# Fitting a nanobody to a Paenibacillus lipoprotein

A tyrosine offers its aromatic ring from one strand of the target, a small peptidoglycan-associated lipoprotein from Paenibacillus. The binding site takes in that strand, a neighbouring helical face and nearby loops.

Target sequence: MRKLLLLALLVTLITGCSSNDREKAIDYLVKNQTNDVTVIVFGDKPSERSYIIDLQKNLQYINENLRTDNPIANVSYIDVSEKQQYNLEEIFKIQTYPHIIVFEKNQIVLEAQTPDEIVRFYEKEK

Starting nanobody sequence: QVQLQESGGGLVQAGGSLRLSCAASGNISSINNMGWYRQAPGKEREFVAAIFGNSRTFYADSVKGRFTISRDNAKNTVYLQMNSLKPEDTAVYYCASMSGGYWGQGTQVTVSS

A model of the two together, with the target as the first chain:
């Protein structure tokens, strides 16, 4: 009876924790979604200003030419060297920086390193 | 739908200071990042400063150390404190979402020598 209860507890912990943590992390990252797209940039140190300028220019191009009716407005920068609510590096298997994840609702549709990759993704969808 | 309104521009002598404000209204939850941009006559619009939802900030080289971007979430307002102003800072200043999906109408800043 004790051994059966310990097995049941272990199984529920493994399945519940793993699935629940990823789902909660995604909900946390997309929580301010007022249209369907969220862009998250992950960095491990202060980003170069050229990267931020390049990100802005590419997102502006998308919003003015490719998604004029539904612009991308939910954009975040996360410094992974700072304490995070979730172990995002492990959950999303992020190994190189900068790293970009694009969500449509709760689904990852693109992982990229450079902002122009986002433009190419939405050019194909157009 | 989001509306952005800049204020605080004007005429100032070189070495002076101005504080710009950008009040946001409408569906505020759709904007978690804001930036300041400027456009001088005959030039392309350029990035000045940005602030993200976690309050991390970024600045163009030309303004770093002189300008400070900040946000008051209770007032849904973003600020640009501009110190040690130079004639080359003369421009129309715009606030916008970092992605460029929403823009204010702009406020003129003129720095005289």
């Amino acid at each position: 009876m004790r051994k059966l209860l310990l097995l049941a507890l272990l199984v529920t912990l493994i399945t519940g924790c793993s699935s629940n943590d990823r789902e909660k992390a995604i909900d946390y990252l997309v929580k301010n979604q007022t249209n369907d797209v969220t862009v998250i940039v992950f960095g491990d140190k202060p980003s170069e200003r050229s990267y931020i300028i390049d990100l802005q220019k590419n997102l502006q191009y998308i919003n003015e030419n490719l998604r004029t009716d539904n612009p991308i407005a939910n954009v975040s920068y996360i410094d992974v060297s700072e304490k995070q609510q979730y172990n995002l590096e492990e959950i999303f298997k992020i190994q190189t920086y900068p790293h970009i994840i694009v969500f449509e609702k709760n689904q990852i549709v693109l992982e990229a390193q450079t902002p122009d990759e986002i433009v190419r993704f939405y050019e194909k969808e157009k | 739908q989001v509306q952005l309104q800049e204020s605080g521009g004007g005429l100032v002598q070189a070495g002076g200071s101005l504080r710009l404000s950008c009040a946001a209204s409408g569906n505020i939850s759709s904007i978690n990042n804001m930036g300041w941009y400027r456009q001088a006559p005959g030039k392309e619009r350029e990035f000045v400063a940005a602030i993200f939802g976690n309050s991390r900030t970024f600045y163009a080289d030309s303004v770093k150390g002189r300008f400070t971007i900040s946000r008051d979430n209770a007032k849904n307002t973003v600020y640009l404190q501009m110190n040690s102003l130079k004639p080359e800072d003369t421009a129309v200043y715009y606030c916008a979402s970092m992605s460029g999906g929403y823009w204010g109408q702009g406020t003129q800043v003129t720095v005289s020598s």

Nothing here is measured at the bench: both the structures and the effects come from a computer prediction. Residues are numbered sequentially along each chain, without an antibody scheme.

At the start, the binder's CDR1 loop meets the target's strand, CDR2 surrounds target Tyr77, and CDR3 and the framework lie against the helical face. Every substitution is made in the binder and judged against the best design so far.

## Phenylalanine 58 to tryptophan

Does phenylalanine 58 to tryptophan do anything to binding? Yes, it is predicted to weaken it. In CDR2, Phe58 rests against target Ser47, Ile52 and Tyr77. With tryptophan the binder cannot be placed reliably, perhaps because the larger ring does not fit.

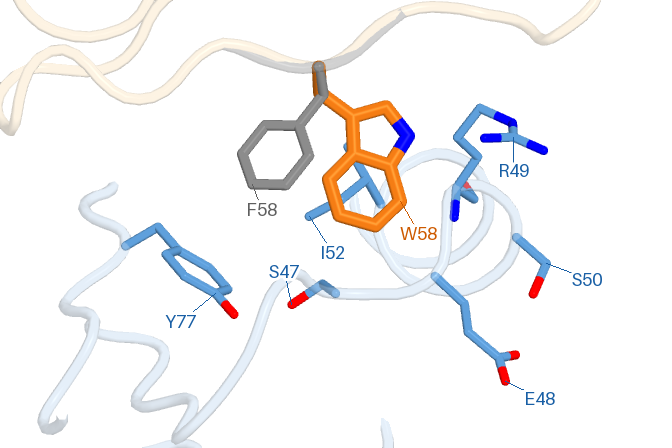
Phenylalanine 58 to tryptophan, overlaid on the earlier pose, with the old side chain gray, the new one orange and target residues including Ser47, Ile52 and Tyr77 blue. Each close-up shows one of several predicted models, with close polar atoms joined by dashes; the description keeps to bonds found in a majority of the models.

## Asparagine 32 to serine

Is the binder better, worse or equivalent with asparagine 32 to serine? Worse, as modelled. Binder Asn32, in CDR1, hydrogen-bonds to target Asn74 and Ser76. Serine may be too short to bridge them, though its placement is uncertain.

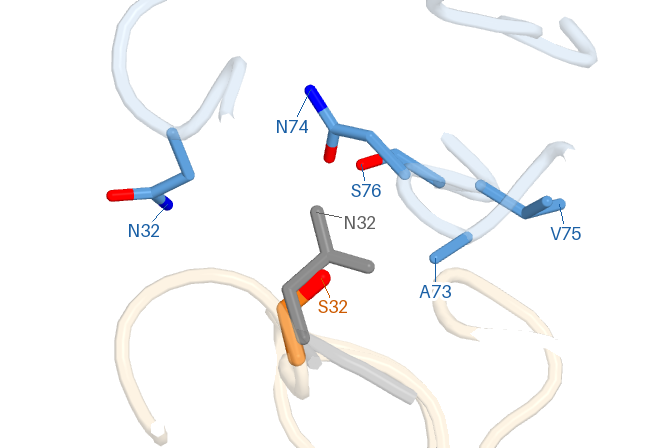
Asparagine 32 to serine, overlaid on the earlier pose beside target Asn74 and Ser76.

## Serine 30 to arginine and asparagine 33 to alanine

Tighter or looser binding after serine 30 to arginine and asparagine 33 to alanine? Tighter, by prediction. In CDR1, Ser30 only grazes the target, whereas the longer arginine lies against target Thr34 and hydrogen-bonds to its backbone. Ala33 gives up a hydrogen bond to the backbone of target Val75 but still touches that residue. Neither substitution can be credited alone, and both carry forward.

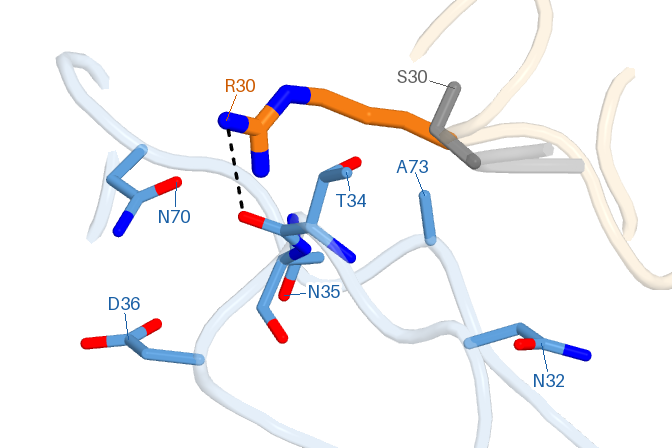
Serine 30 to arginine, near target Thr34, Asp36 and Ala73.

## Glycine 53 to isoleucine and glycine 101 to serine

With glycine 53 to isoleucine and glycine 101 to serine, would you call the binder stronger or weaker? Neither; predicted binding is comparable. Ile53 in CDR2 finds no lasting partner. Ser101 in CDR3 gains a hydrogen bond to target Asn63, possibly offset by contacts lost elsewhere with target Asn74 and Leu59. Neither is kept.

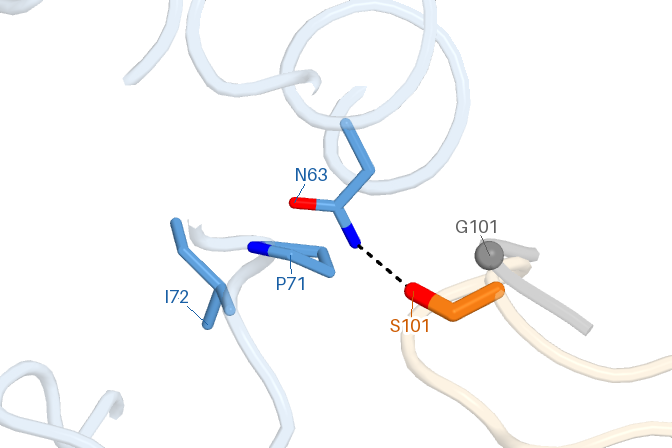
Glycine 101 to serine, near target Asn63, Pro71 and Ile72.

## Asparagine 54 to tryptophan and phenylalanine 58 to tyrosine

How do asparagine 54 to tryptophan and phenylalanine 58 to tyrosine affect the bound state? It is greatly destabilised in the model. Beforehand, Asn54 in CDR2 hydrogen-bonds to the backbone of target Tyr77, while Phe58 contacts target Pro46, Ser47, Ile52 and Tyr77. No dependable arrangement remains, and either substitution could be responsible.

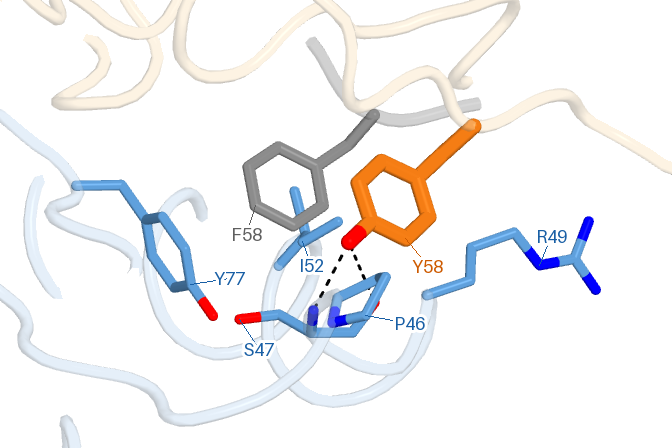
Phenylalanine 58 to tyrosine, among target Pro46, Ser47, Ile52 and Tyr77.

## Phenylalanine 58 to tryptophan, alongside Arg30 and Ala33

With CDR1 now changed, does phenylalanine 58 to tryptophan affect binding at all? Yes, computed binding weakens again. Phenylalanine's fit against target Ile52 and Tyr77 gives way to an uncertain placement, again suggesting limited room.

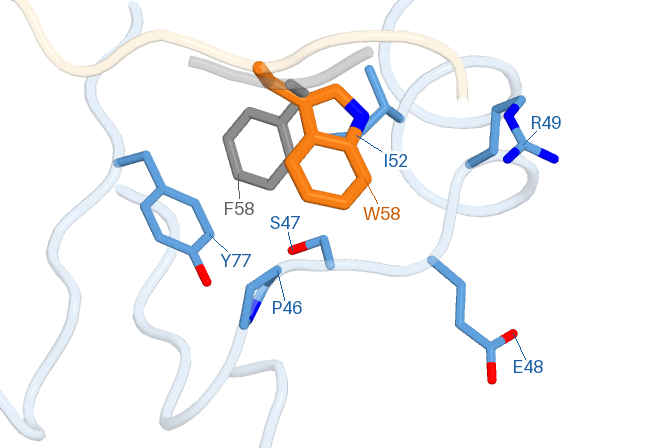
Phenylalanine 58 to tryptophan, near target Pro46, Ile52 and Tyr77.

## Serine 99 to arginine

Does serine 99 to arginine give a better, worse or equivalent binder? A far worse one, the model predicts. Ser99 in CDR3 nestles against target Leu59 and hydrogen-bonds with target Gln60, Asn63 and Ile72, largely through backbone atoms. Arginine yields no trustworthy complex; its length probably prevents so close an approach.

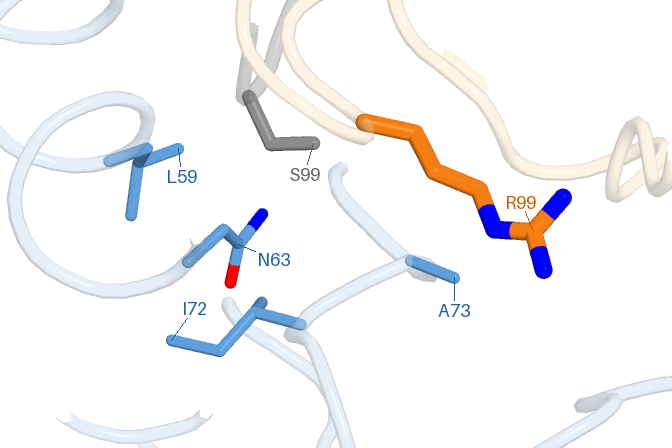
Serine 99 to arginine, beside target Leu59, Asn63 and Ile72.

## Asparagine 54 to glutamine and phenylalanine 58 to tyrosine

Is binding tighter or looser after asparagine 54 to glutamine and phenylalanine 58 to tyrosine? Looser, as computed. The original residues both engage target Tyr77, and their replacements cannot be positioned with confidence. The loss is smaller than with tryptophan at 54, hinting that bulk there matters, but tyrosine's own effect is not isolated.

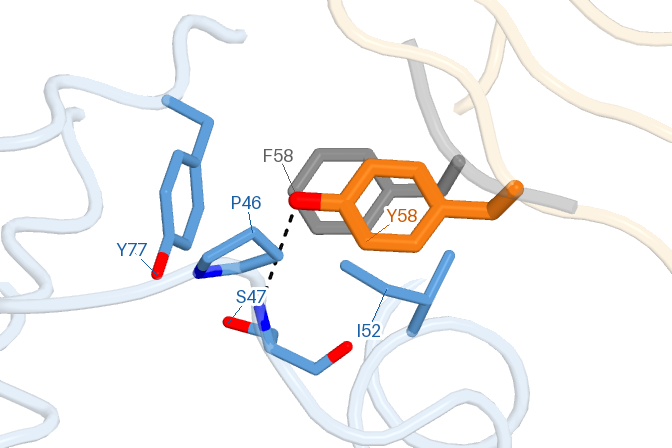
Phenylalanine 58 to tyrosine, with target Pro46, Ser47, Ile52 and Tyr77.

## Phenylalanine 52 to arginine

Would phenylalanine 52 to arginine make a stronger or weaker binder? Much weaker, by prediction. Phe52 in CDR2 covers a mostly nonpolar patch formed by target Ile52, Leu55, Val75, Ser76 and Tyr77. Arginine leaves the binding mode unresolved, plausibly because burying a charge there is costly.

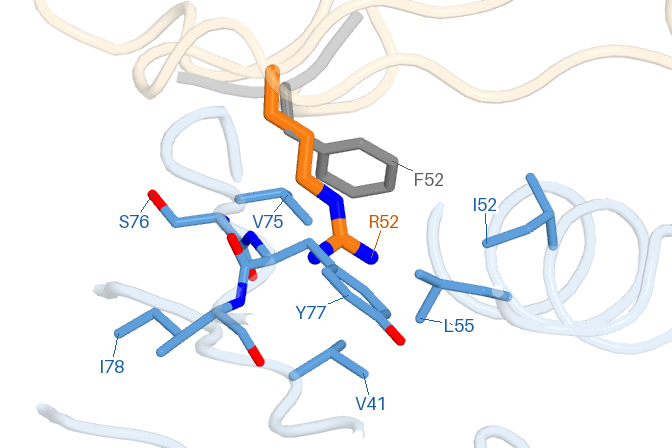
Phenylalanine 52 to arginine, overlaid on the earlier pose among target Ile52, Leu55, Val75 and Tyr77.

## Serine 99 to methionine

How would you characterise the impact of serine 99 to methionine? The modelled bound state is severely destabilised. Methionine cannot copy serine's side-chain hydrogen bonds to target Asn63 and Ile72, and no convincing complex emerges. Taken with arginine, this suggests a need for a small polar residue.

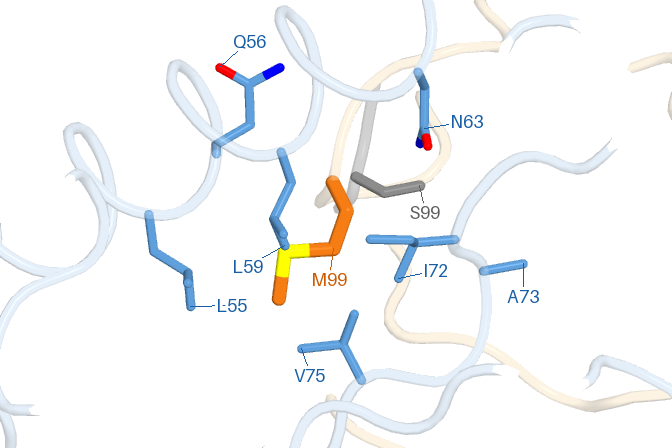
Serine 99 to methionine, overlaid on the earlier pose near target Leu59, Asn63 and Ile72.

## Asparagine 32 to aspartate

Does asparagine 32 to aspartate change binding at all? Not really; it is predicted to be neutral. Aspartate retains the hydrogen bond to target Ser76 while losing contact with target Ala73 and Asn74. Unlike serine it matches asparagine's length, which may be what counts. Binder Asn32 stays.

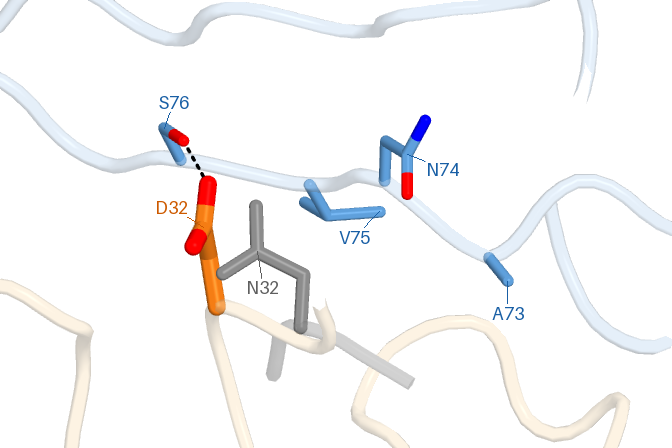
Asparagine 32 to aspartate, beside target Ala73, Asn74 and Ser76.

## Arginine 56 to isoleucine

How would you rate arginine 56 to isoleucine: better, worse or equivalent? A better binder, as modelled. This CDR2 position loses its salt bridge to target Asp79 but still leans on target Tyr77. A compact hydrophobic group may suit the ring better, and exposed salt bridges often contribute little. Ile56 carries forward.

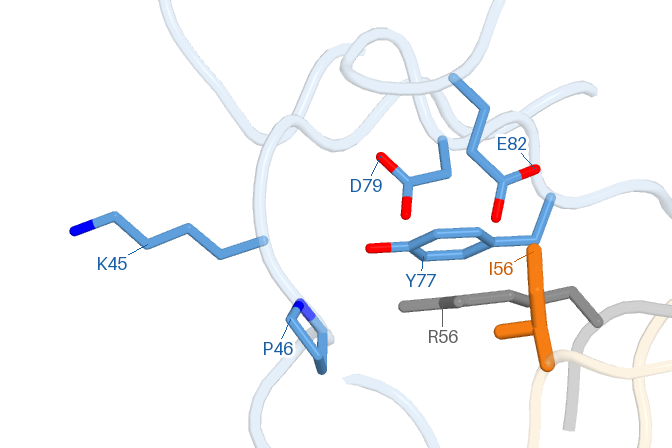
Arginine 56 to isoleucine, near target Tyr77, Asp79 and Glu82.

## Isoleucine 28 to threonine

Tighter or looser after isoleucine 28 to threonine? Predicted binding is tighter. Neither residue at this CDR1 position touches the target consistently, so the contacts do not explain the gain. Thr28 is kept.

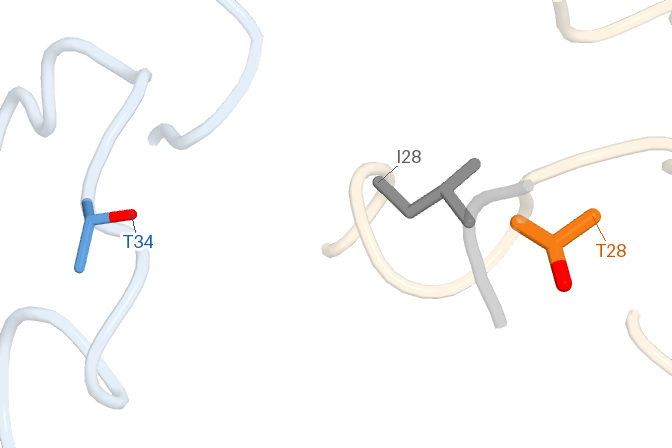
Isoleucine 28 to threonine, with target Thr34.

## Glycine 101 to leucine

Would you expect a stronger or weaker binder from glycine 101 to leucine? Stronger, the model predicts. Glycine merely brushes target Asn63, whereas leucine settles against target Asn63, Pro71 and Ala73. It probably supplies nonpolar coverage that the earlier serine cannot. Leu101 joins the best design so far.

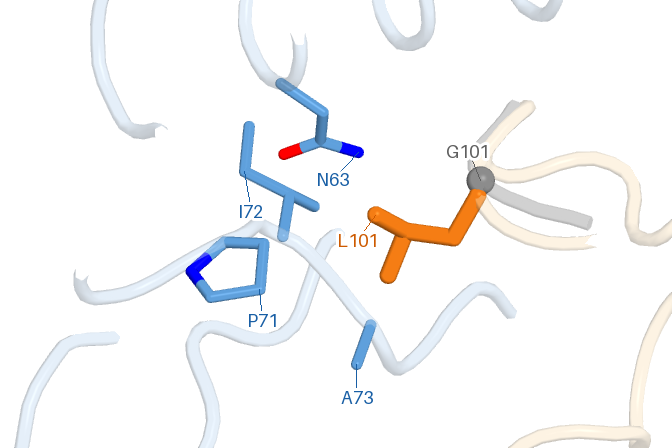
Glycine 101 to leucine, beside target Asn63, Pro71 and Ala73.

## Arginine 30 to tyrosine

What does arginine 30 to tyrosine do to the bound state? Its computed stability is essentially unaltered. A salt bridge to target Asp36 becomes a hydrogen bond, and the ring lies against target Asp36, Ala73 and Asn74. Binder Trp103 loses its hydrogen bond to target Gln60. The changes may cancel, and Arg30 stays.

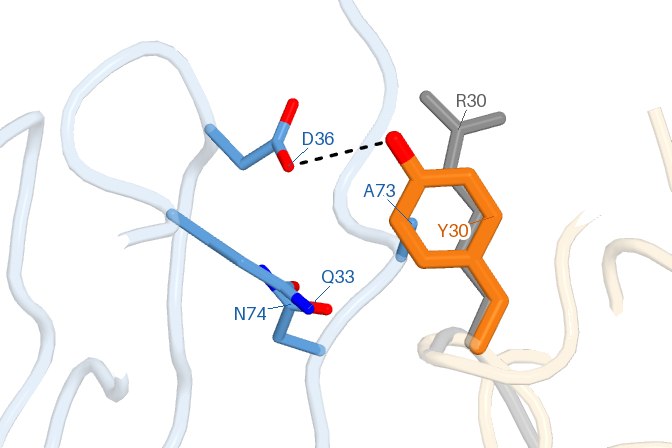
Arginine 30 to tyrosine, near target Asp36, Ala73 and Asn74.

## Phenylalanine 52 to leucine

Does phenylalanine 52 to leucine matter for binding? Yes, it weakens predicted binding. Leucine still reaches target Ile52 and Tyr77 but not Ser76, and CDR1 rearranges its contacts, letting go of target Val75. Hydrophobicity alone seems insufficient without the broad, flat ring.

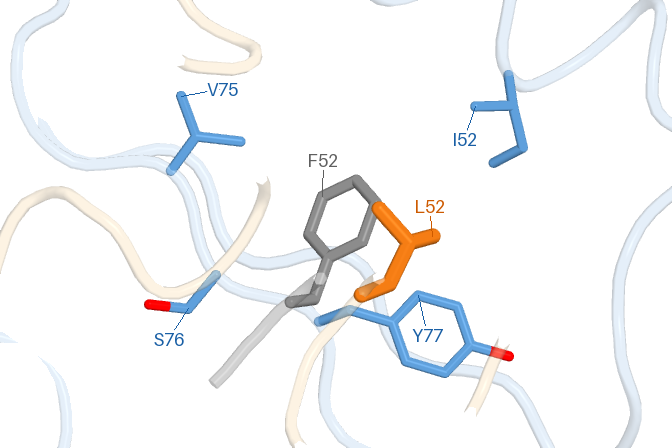
Phenylalanine 52 to leucine, among target Ile52, Ser76 and Tyr77.

## Glycine 100 to leucine

Better binder, worse binder or equivalent with glycine 100 to leucine? Far worse, as computed. In CDR3, leucine presses on target Gln56 and Gln60, which glycine only skims. Although new hydrogen bonds form elsewhere, binder Asn32, Ala33 and Phe58 lose contacts with target Ser76, Val75 and Ser47, respectively. The added bulk may tilt the binder away from them.

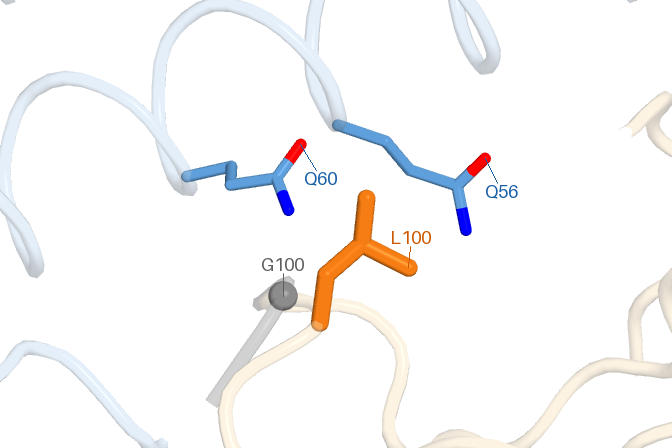
Glycine 100 to leucine, beside target Gln56 and Gln60.

## What this target wants from a binder

The best design overall combines serine 30 to arginine, asparagine 33 to alanine, arginine 56 to isoleucine, isoleucine 28 to threonine and glycine 101 to leucine. It is predicted to bind far better than the start, with a confidently modelled interface.

Final sequence: QVQLQESGGGLVQAGGSLRLSCAASGNTSRINAMGWYRQAPGKEREFVAAIFGNSITFYADSVKGRFTISRDNAKNTVYLQMNSLKPEDTAVYYCASMSGLYWGQGTQVTVSS

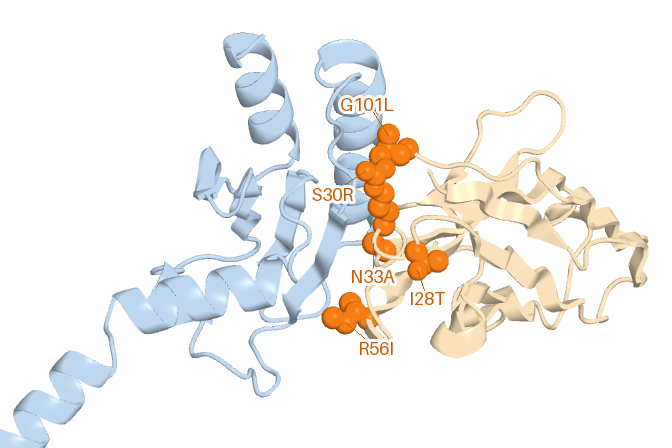
The whole final complex, with the target pale blue, the binder pale orange and the substituted side chains as orange spheres.

Around target Ile52 and Tyr77, the predictions favor a nonpolar surface: phenylalanine at binder positions 52 and 58 and isoleucine at 56. They support keeping binder Asn54, though it is only ever changed in pairs. In CDR1, they favor an asparagine-sized hydrogen-bonding group at 32, facing target Ser76, and arginine or tyrosine at 30 in company with Ala33. Thr28 helps for no evident reason.

In CDR3, the predictions favor serine at 99 and glycine at 100, close against the helical face, and leucine at 101 over target Pro71 and Ala73. They argue against bulk at binder positions 99 and 100, a larger ring at 58, and a charged or smaller aliphatic side chain at 52.